Swapping residues in a nanobody against a bacterial peptide methionine sulfoxide reductase

The target, possibly a single domain of the enzyme: MASGPKPQYLLRLDELTDGYSVVLYGNKKWGATKTTFTGGRSTKFYAEALDGSDFISLNLYRTRNGPKLKPCEMPAEKVIDFLKNYICFDQP

The starting nanobody: QVQLQESGGGLVQAGGSLRLSCAVSGITISIYALYWYRQAPGKQRELVAIINTQGLISYADSAKGRFTISRDNTKNTVYLQMDNLKPEDTAVYYCNASYLYDDYWGQGTQVTVSS

A model of the two together, with the target as the first chain:
Amino acid sequence: MASGPKPQYLLRLDELTDGYSVVLYGNKKWGATKTTFTGGRSTKFYAEALDGSDFISLNLYRTRNGPKLKPCEMPAEKVIDFLKNYICFDQP
Amino acid sequence: QVQLQESGGGLVQAGGSLRLSCAVSGITISIYALYWYRQAPGKQRELVAIINTQGLISYADSAKGRFTISRDNTKNTVYLQMDNLKPEDTAVYYCNASYLYDDYWGQGTQVTVSS
């Protein structure tokens, strides 16, 4: 039984399609790549603005003590803001 | 203390419309990404719509063309207009306000669509 509610930014990460996709963030298109490992216990996420101006990078590990967000040499707030604000570009 | 209070749910016949409201107190919603989620019995909670801090909007496939999310920062309220409702839209609808480590959920409002 999982303890406590899942942080909302994790729901947003889970909602993104595995592999490469294009999303909108900050009025720009971003190429985002999500790769999951070990049945979803480990996730790599990398996104780069298509104009080359910025990027985000993180690992997520789902442990018995809960999820551990590991931004790659950037503040956690940067990656959390992205996850809470990206919009799916392909609107069927 | 932060409170999100959904209202506007109820029983409606298929093809009808409902407007959900989520009145927010204790925070100012202008810096928050705002969401509507729903959960039907026996199913996982699913995203319905998002309006982010920059006003960009996305909908789940099941909601596109029928539902409209909007926000009114002066009334500190987020809305979901639901048109052409179908029995499969029956669920508890939850609003969410998110900013960095803040995750605020309402208690939900029941929407029931009869065939």
């Amino acid at each position: 039984m999982a303890s406590g509610p899942k942080p909302q930014y994790l729901l947003r990460l889970d909602e993104l399609t595995d592999g490469y996709s294009v999303v909108l963030y900050g009025n720009k298109k971003w190429g985002a790549t999500k790769t999951t490992f070990t049945g979803g216990r480990s996730t790599k996420f990398y996104a780069e603005a298509l104009d080359g101006s910025d990027f985000i990078s993180l690992n997520l590990y789902r442990t018995r003590n809960g999820p551990k967000l590991k931004p790659c040499e950037m503040p956690a707030e940067k990656v959390i803001d992205f996850l809470k604000n990206y919009i799916c570009f392909d609107q069927p | 203390q932060v409170q999100l209070q959904e209202s506007g749910g109820g029983l409606v016949q298929a093809g009808g419309s409902l407007r959900l409201s989520c009145a927010v107190s204790g925070i100012t919603i202008s810096i928050y990404a705002l969401y509507w989620y729903r959960q039907a019995p026996g199913k996982q909670r699913e995203l319905v719509a998002i309006i982010n801090t920059q006003g960009l909007i996305s909908y789940a496939d099941s909601a596109k063309g029928r539902f409209t999310i909007s926000r009114d920062n002066t009334k500190n309220t987020v809305y979901l207009q639901m048109d052409n409702l179908k029995p499969e839209d029956t669920a508890v609808y939850y609003c969410n306000a998110s900013y960095l480590y803040d995750d605020y959920w309402g208690q939900g409002t029941q929407v029931t669509v009869s065939s």

The site centers on helical target residues Q8, L11, R12, E15, E77, I80, D81, K84 and N85, with loop residues such as P7 and I87 alongside. Numbering runs sequentially along each chain, with no antibody scheme. Every structure and effect on binding here comes from computation, not experiment. Swaps are always in the nanobody, and each mutant is built on and compared with the best design so far, the reference.

1. Y99D changes a CDR3 tyrosine that only grazes target K84. Were the nanobody to take this swap, the predicted result would be a large loss of binding. No reliable docked structure emerges. So slight a contact hardly explains that, and the ring may instead be supporting the loop.

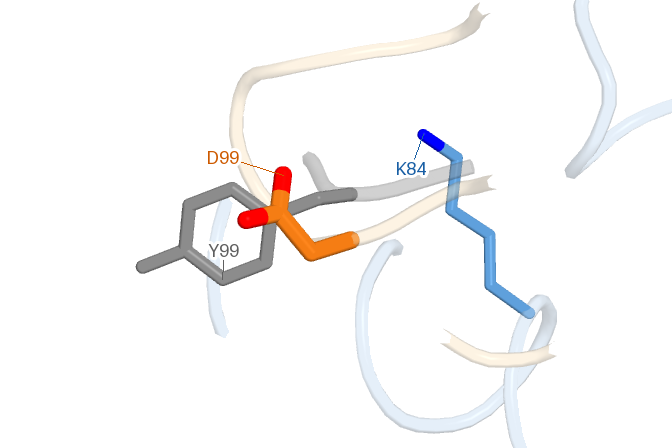
Y99D beside target K84, with the old side chain gray, the new one orange and target residues blue. Dashes in these pictures mark polar contacts in a single prediction; only those that persist from model to model count as bonds in the text.

2. S98G removes a CDR3 side chain that hydrogen-bonds to target Q8 and rests against K84. Predicted binding after the swap is better than the reference's, so S98G is carried forward. Glycine just brushes K84, while nanobody Y35 loses its bond to Q8 and S58 its packing on I87. Lost contacts don't explain a gain, but glycine may relieve crowding or allow a more comfortable backbone shape.

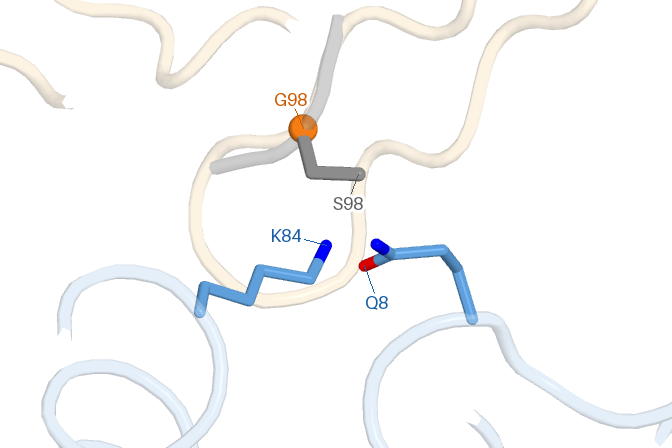
S98G with target Q8 and K84.

3. Y99N returns to the tyrosine at the edge of target K84. The computed verdict is a large loss, again without a dependable pose. Asparagine is roughly an uncharged aspartate, so the trouble is probably more than charge: both are short, polar replacements for a big ring.

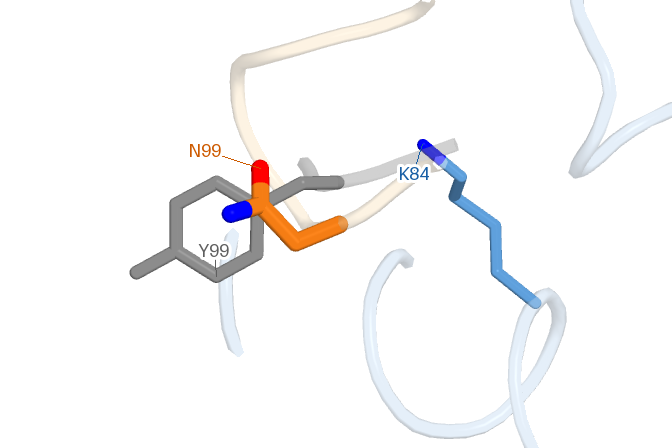
Y99N next to target K84.

4. Y35T, T53K and Q54D come together. In CDR1, Y35 lies against target Q8 and R12 and hydrogen-bonds to the K84 backbone. In CDR2, T53 hydrogen-bonds to N85 through side chain and backbone, and Q54 skims G26 and N27. With all three, modelled binding would improve, and this becomes the reference. K53 forms a salt bridge with target D81, packs against N85 and keeps the backbone bond. T35 hardly reaches Q8, D54 has no lasting contact, and nanobody S58 regains I87. The salt bridge is a plausible contributor, but no swap is isolated.

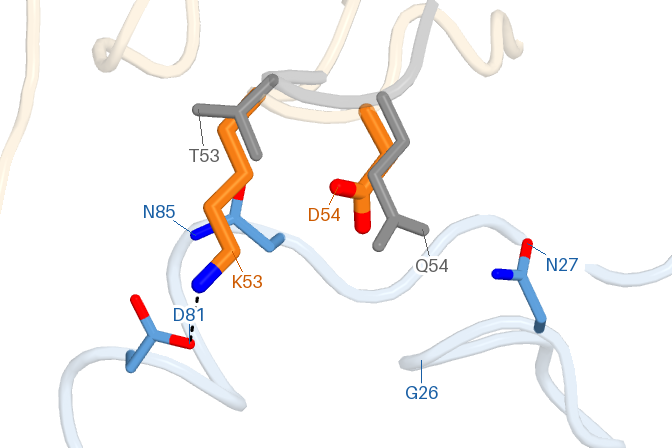
T53K and Q54D with target G26, N27, D81 and N85.

5. I50V trims a CDR2 residue in light contact with target R12, K84 and I87. Expected binding is on par with the reference, which stays. Valine still grazes R12 and I87, suggesting that the missing methyl group contributes little.

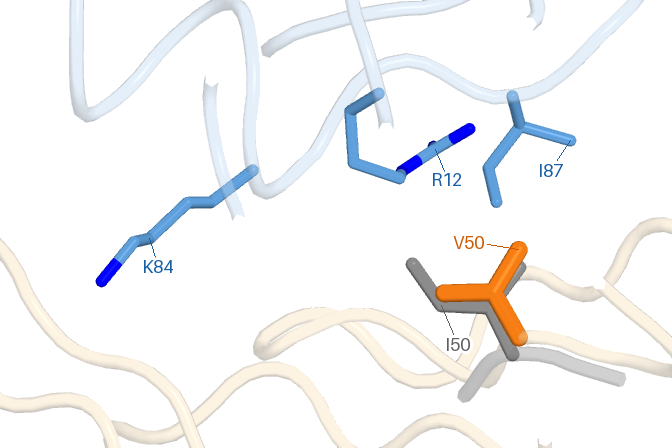
I50V among target R12, K84 and I87.

6. I57F, S58L and D103N are combined. In CDR2, I57 brushes target I87 and S58 sits against it, while CDR3's D103 packs against Q8 and hydrogen-bonds to its backbone. The prediction is a large loss, with no trustworthy complex. Extra bulk near I87 or the missing negative charge could each be responsible.

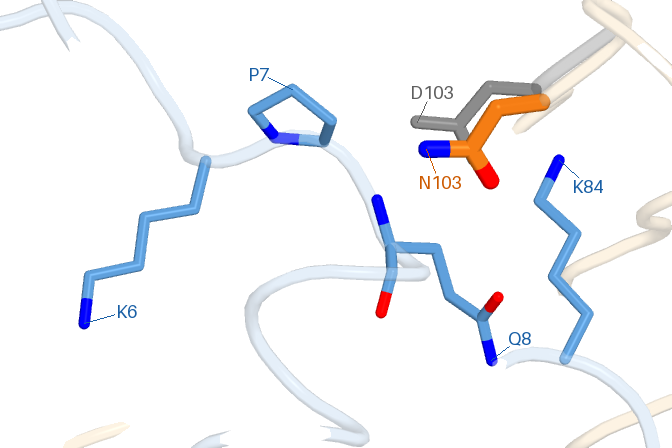
D103N, laid onto the reference pose, with target K6, P7, Q8 and K84.

7. Y101F takes the hydroxyl off a CDR3 ring lying on target E77 and I80. With this swap, predicted binding would be essentially unchanged, so it isn't kept. Phenylalanine covers the same residues plus A76, and the hydroxyl looks dispensable.

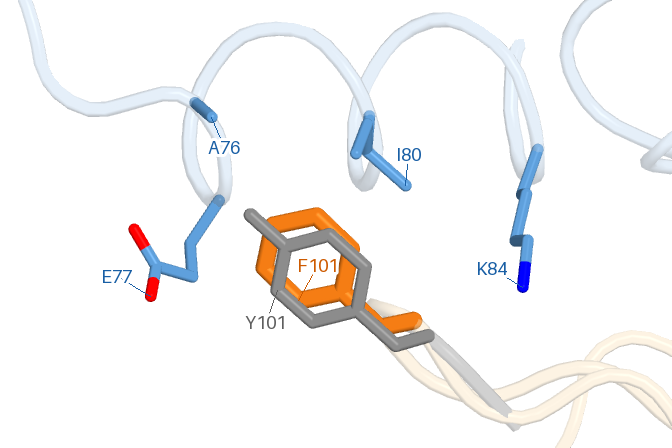
Y101F with target A76, E77, I80 and K84.

8. N52M replaces a CDR2 asparagine that hydrogen-bonds to the backbone of target N85 and nestles against N85 and I87. Computed binding is far worse than the reference's, and the mutant finds no convincing pose. Methionine is longer and cannot donate that bond, so this spot probably needs a compact polar group.

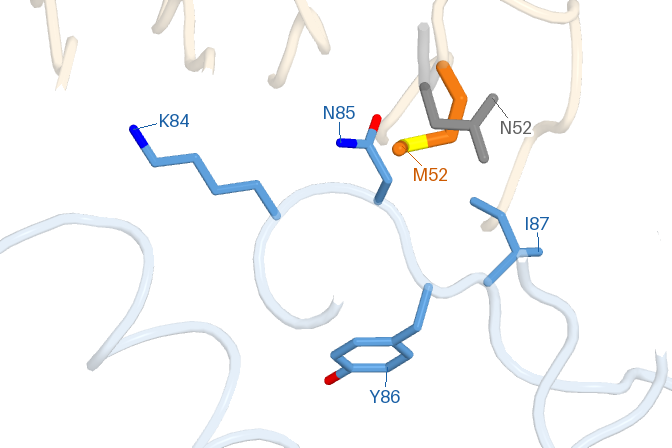
N52M, laid onto the reference pose, with target K84, N85, Y86 and I87.

9. Y101S removes the whole ring from target E77 and I80. The modelled verdict is neutral, and the reference stands. Serine only skims E77 and K84, while framework R45 picks up target P5. Either the ring adds little, or that new contact makes up for it.

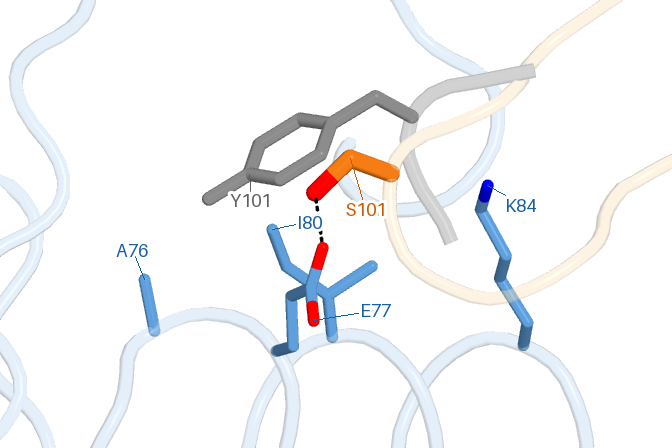
Y101S with target A76, E77, I80 and K84.

10. L56N, D102Q and D103V go in together. L56 in CDR2 rests on target I87, the D102 backbone hydrogen-bonds to K84, and D103 holds Q8 through packing and a bond to its backbone. Were the nanobody to take all three, predicted binding would fall sharply. No pose is reliable. Removing both acids near the positive K84 is one suspect, though L56N also gives up a hydrophobic contact.

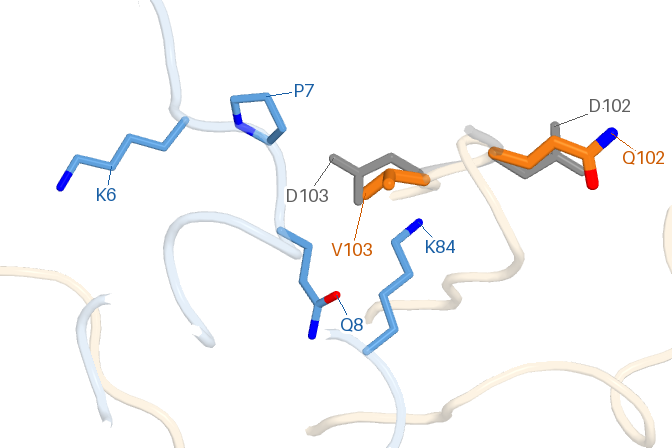
D102Q and D103V, laid onto the reference pose, with target K6, P7, Q8 and K84.

11. A33I enlarges a CDR1 alanine that sits against target K84. Expected binding is far below the reference's. Isoleucine reaches N85 as well as K84, and nanobody D103 gains a salt bridge to K84, but Y37 loses its hydrogen bond to Q8, and N96 and W105 stop packing there. The added bulk seems to shift the nanobody away from Q8, at a cost the new contacts don't repay.

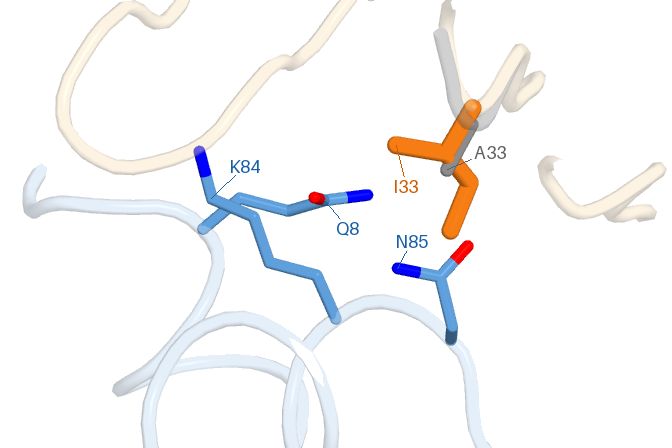
A33I with target Q8, K84 and N85.

12. L100I reshapes a CDR3 residue that lies on target E77 and hydrogen-bonds to K84 through its backbone. The computed verdict is neutral, so leucine stays. Both contacts survive, and nanobody R45 again meets target P5. A backbone bond needs no particular side chain, which probably explains the tolerance.

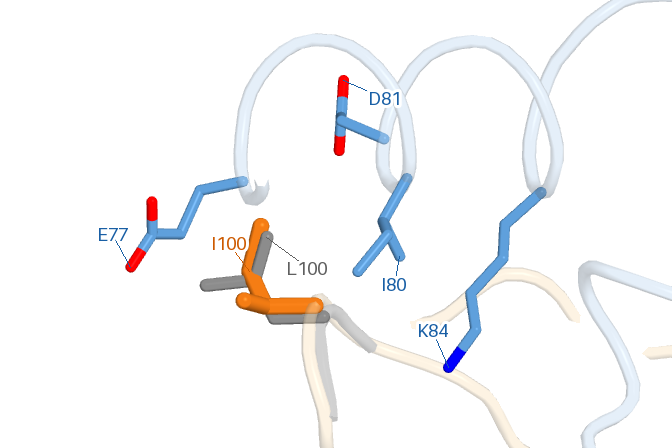
L100I with target E77, I80, D81 and K84.

13. G98R puts a long, positive side chain where glycine just brushes target K84. The predicted result would be a large loss of binding, with no settled pose. Since even serine does worse than glycine here, lack of room is the likely cause, perhaps compounded by repulsion from K84.

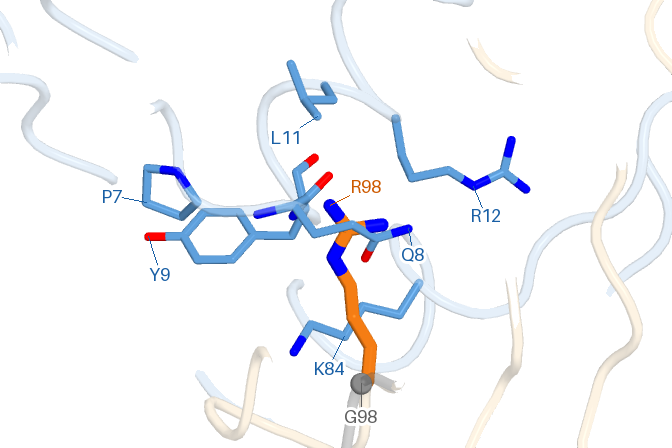
G98R, laid onto the reference pose, with target P7, Q8, Y9, L11, R12 and K84.

14. T35V exchanges a hydroxyl for a methyl on a residue that grazes target Q8. Modelled binding is better than the reference's, and V35 is carried forward. Valine itself still hardly touches Q8, but its neighbors change partners. Nanobody N96 and the A33 backbone now hydrogen-bond to Q8, Y37 and W105 let go of it, and I50 packs against R12. The benefit looks indirect, perhaps because a nonpolar residue here lets Q8 settle among better partners.

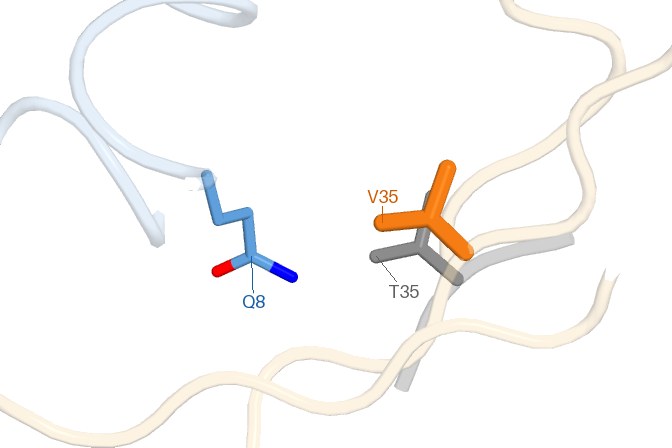
T35V beside target Q8.

15. G55S adds a side chain at a CDR2 position with no lasting target contact. The predicted verdict is neutral, and the swap is dropped. Serine doesn't engage the target either, and the loop apparently accommodates it.

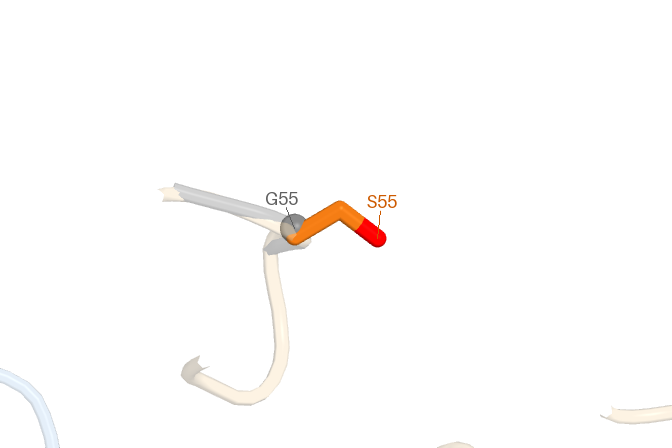
G55S, with no target residue close enough to draw.

16. N52G, A97V and D103M are combined. N52 has its bond to the target N85 backbone and its packing on N85 and I87, and A97 in CDR3 skims Q8. D103 now lies against P7 and Q8, bonds to the Q8 backbone and forms a salt bridge with K84. With these swaps, computed binding would drop steeply. No credible complex forms. Polar anchors vanish from both CDR2 and CDR3, a likely cause, though the blame can't be divided.

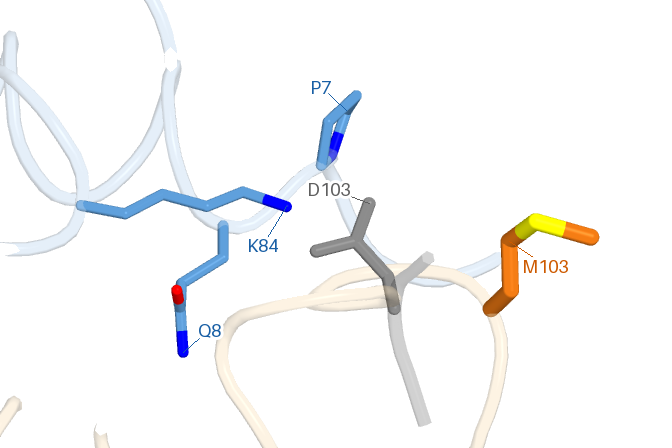
D103M, laid onto the reference pose, with target P7, Q8 and K84.

17. Y99R again changes the tyrosine that grazes target K84. Predicted binding is worse than the reference's. Arginine keeps the glancing contact, but nanobody D103 loses its salt bridge to K84. A long side chain may stand in for the ring better than aspartate or asparagine does, while its positive charge may disturb that ion pair.

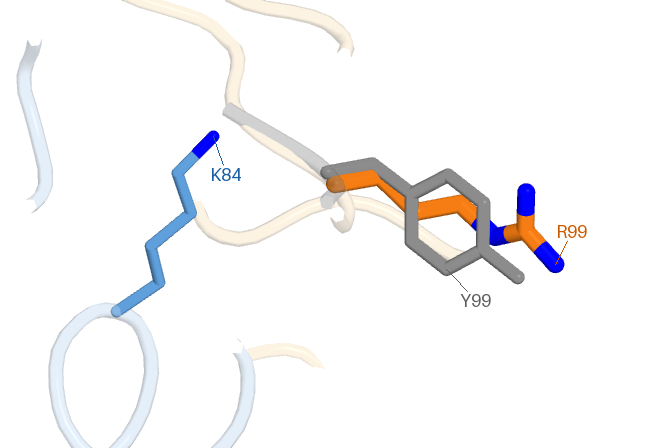
Y99R next to target K84.

18. A33L, G98F and Y99V go in together. A33 packs against target K84 and bonds to Q8 through its backbone, G98 brushes both, and Y99 skims K84. The modelled verdict is a large loss, with no reliable pose. Enlarging 33, enlarging 98 and replacing Y99 have each been costly alone with other residues, so any of them could contribute.

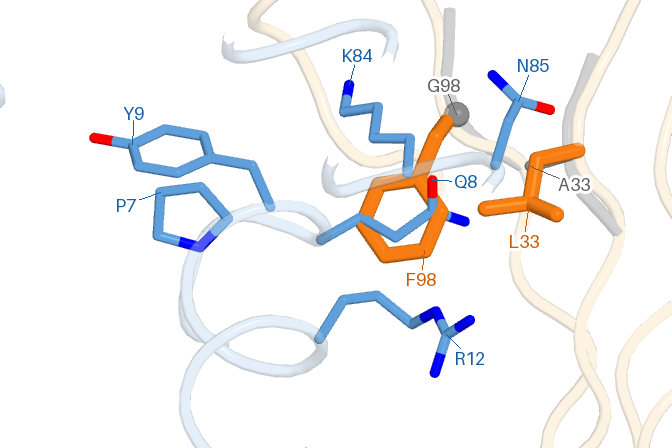
A33L and G98F, laid onto the reference pose, with target P7, Q8, Y9, R12, K84 and N85.

19. L56Y changes a CDR2 leucine that now only brushes target L24 and I87. Were the nanobody to take it, predicted binding would stay about level, so the reference holds. Tyrosine packs against L24 and N27 and hydrogen-bonds to N27. At this edge of the site, exposure to water may limit what such contacts are worth.

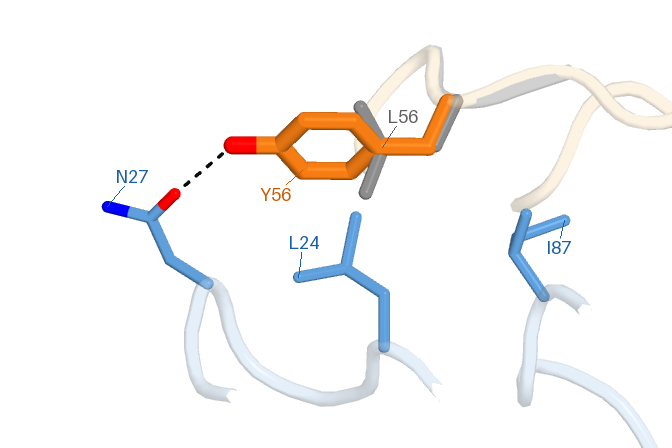
L56Y with target L24, N27 and I87.

The best design overall is mutant 14, carrying Y35V, T53K, Q54D and S98G. It has a confidently modelled interface and far better predicted binding than the starting nanobody.

Its sequence: QVQLQESGGGLVQAGGSLRLSCAVSGITISIYALVWYRQAPGKQRELVAIINKDGLISYADSAKGRFTISRDNTKNTVYLQMDNLKPEDTAVYYCNAGYLYDDYWGQGTQVTVSS

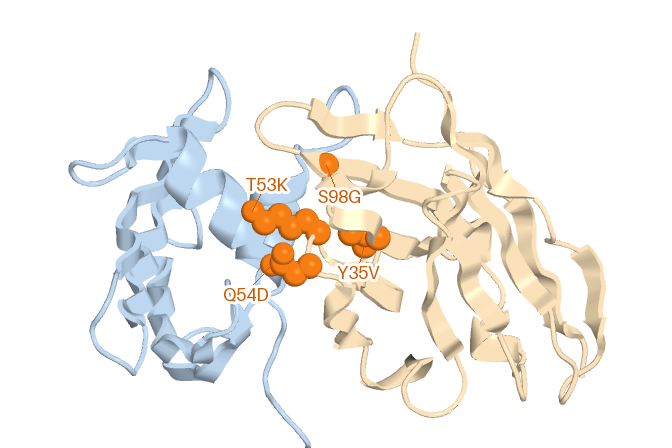
The final complex, with the target pale blue, the nanobody pale orange and side chains that differ from the start as orange spheres.

So what does this target want? The predictions favor a close, largely polar fit around its Q8, K84 and N85. Q8 takes hydrogen bonds from nanobody N96, the A33 backbone and, at its own backbone, D103. K84 pairs with the D103 acid and the backbones of L100 and D102. N85 is held by N52 and K53, with the lysine also reaching D81. The case for asparagine at 52 includes a single swap, whereas the acid at 103 and lysine at 53 rest on contacts and combined swaps. Around this core, nanobody Y37, L47 and W105 cover target L11, R12 and E15, and I50 and S58 meet I87.

The predictions also favor leaving room near Q8 and K84, with alanine at nanobody position 33, glycine at 98 and valine over threonine at 35. Tyrosine is preferred at 99 despite its slight contact. Positions 50, 55, 56, 100 and 101 tolerate the single swaps tried, without a clear gain. Avoid bulk at 33 or 98, a long nonpolar residue at 52 and short polar residues or arginine at 99, be wary of removing D103, and don't assume that more contacts mean better predicted binding.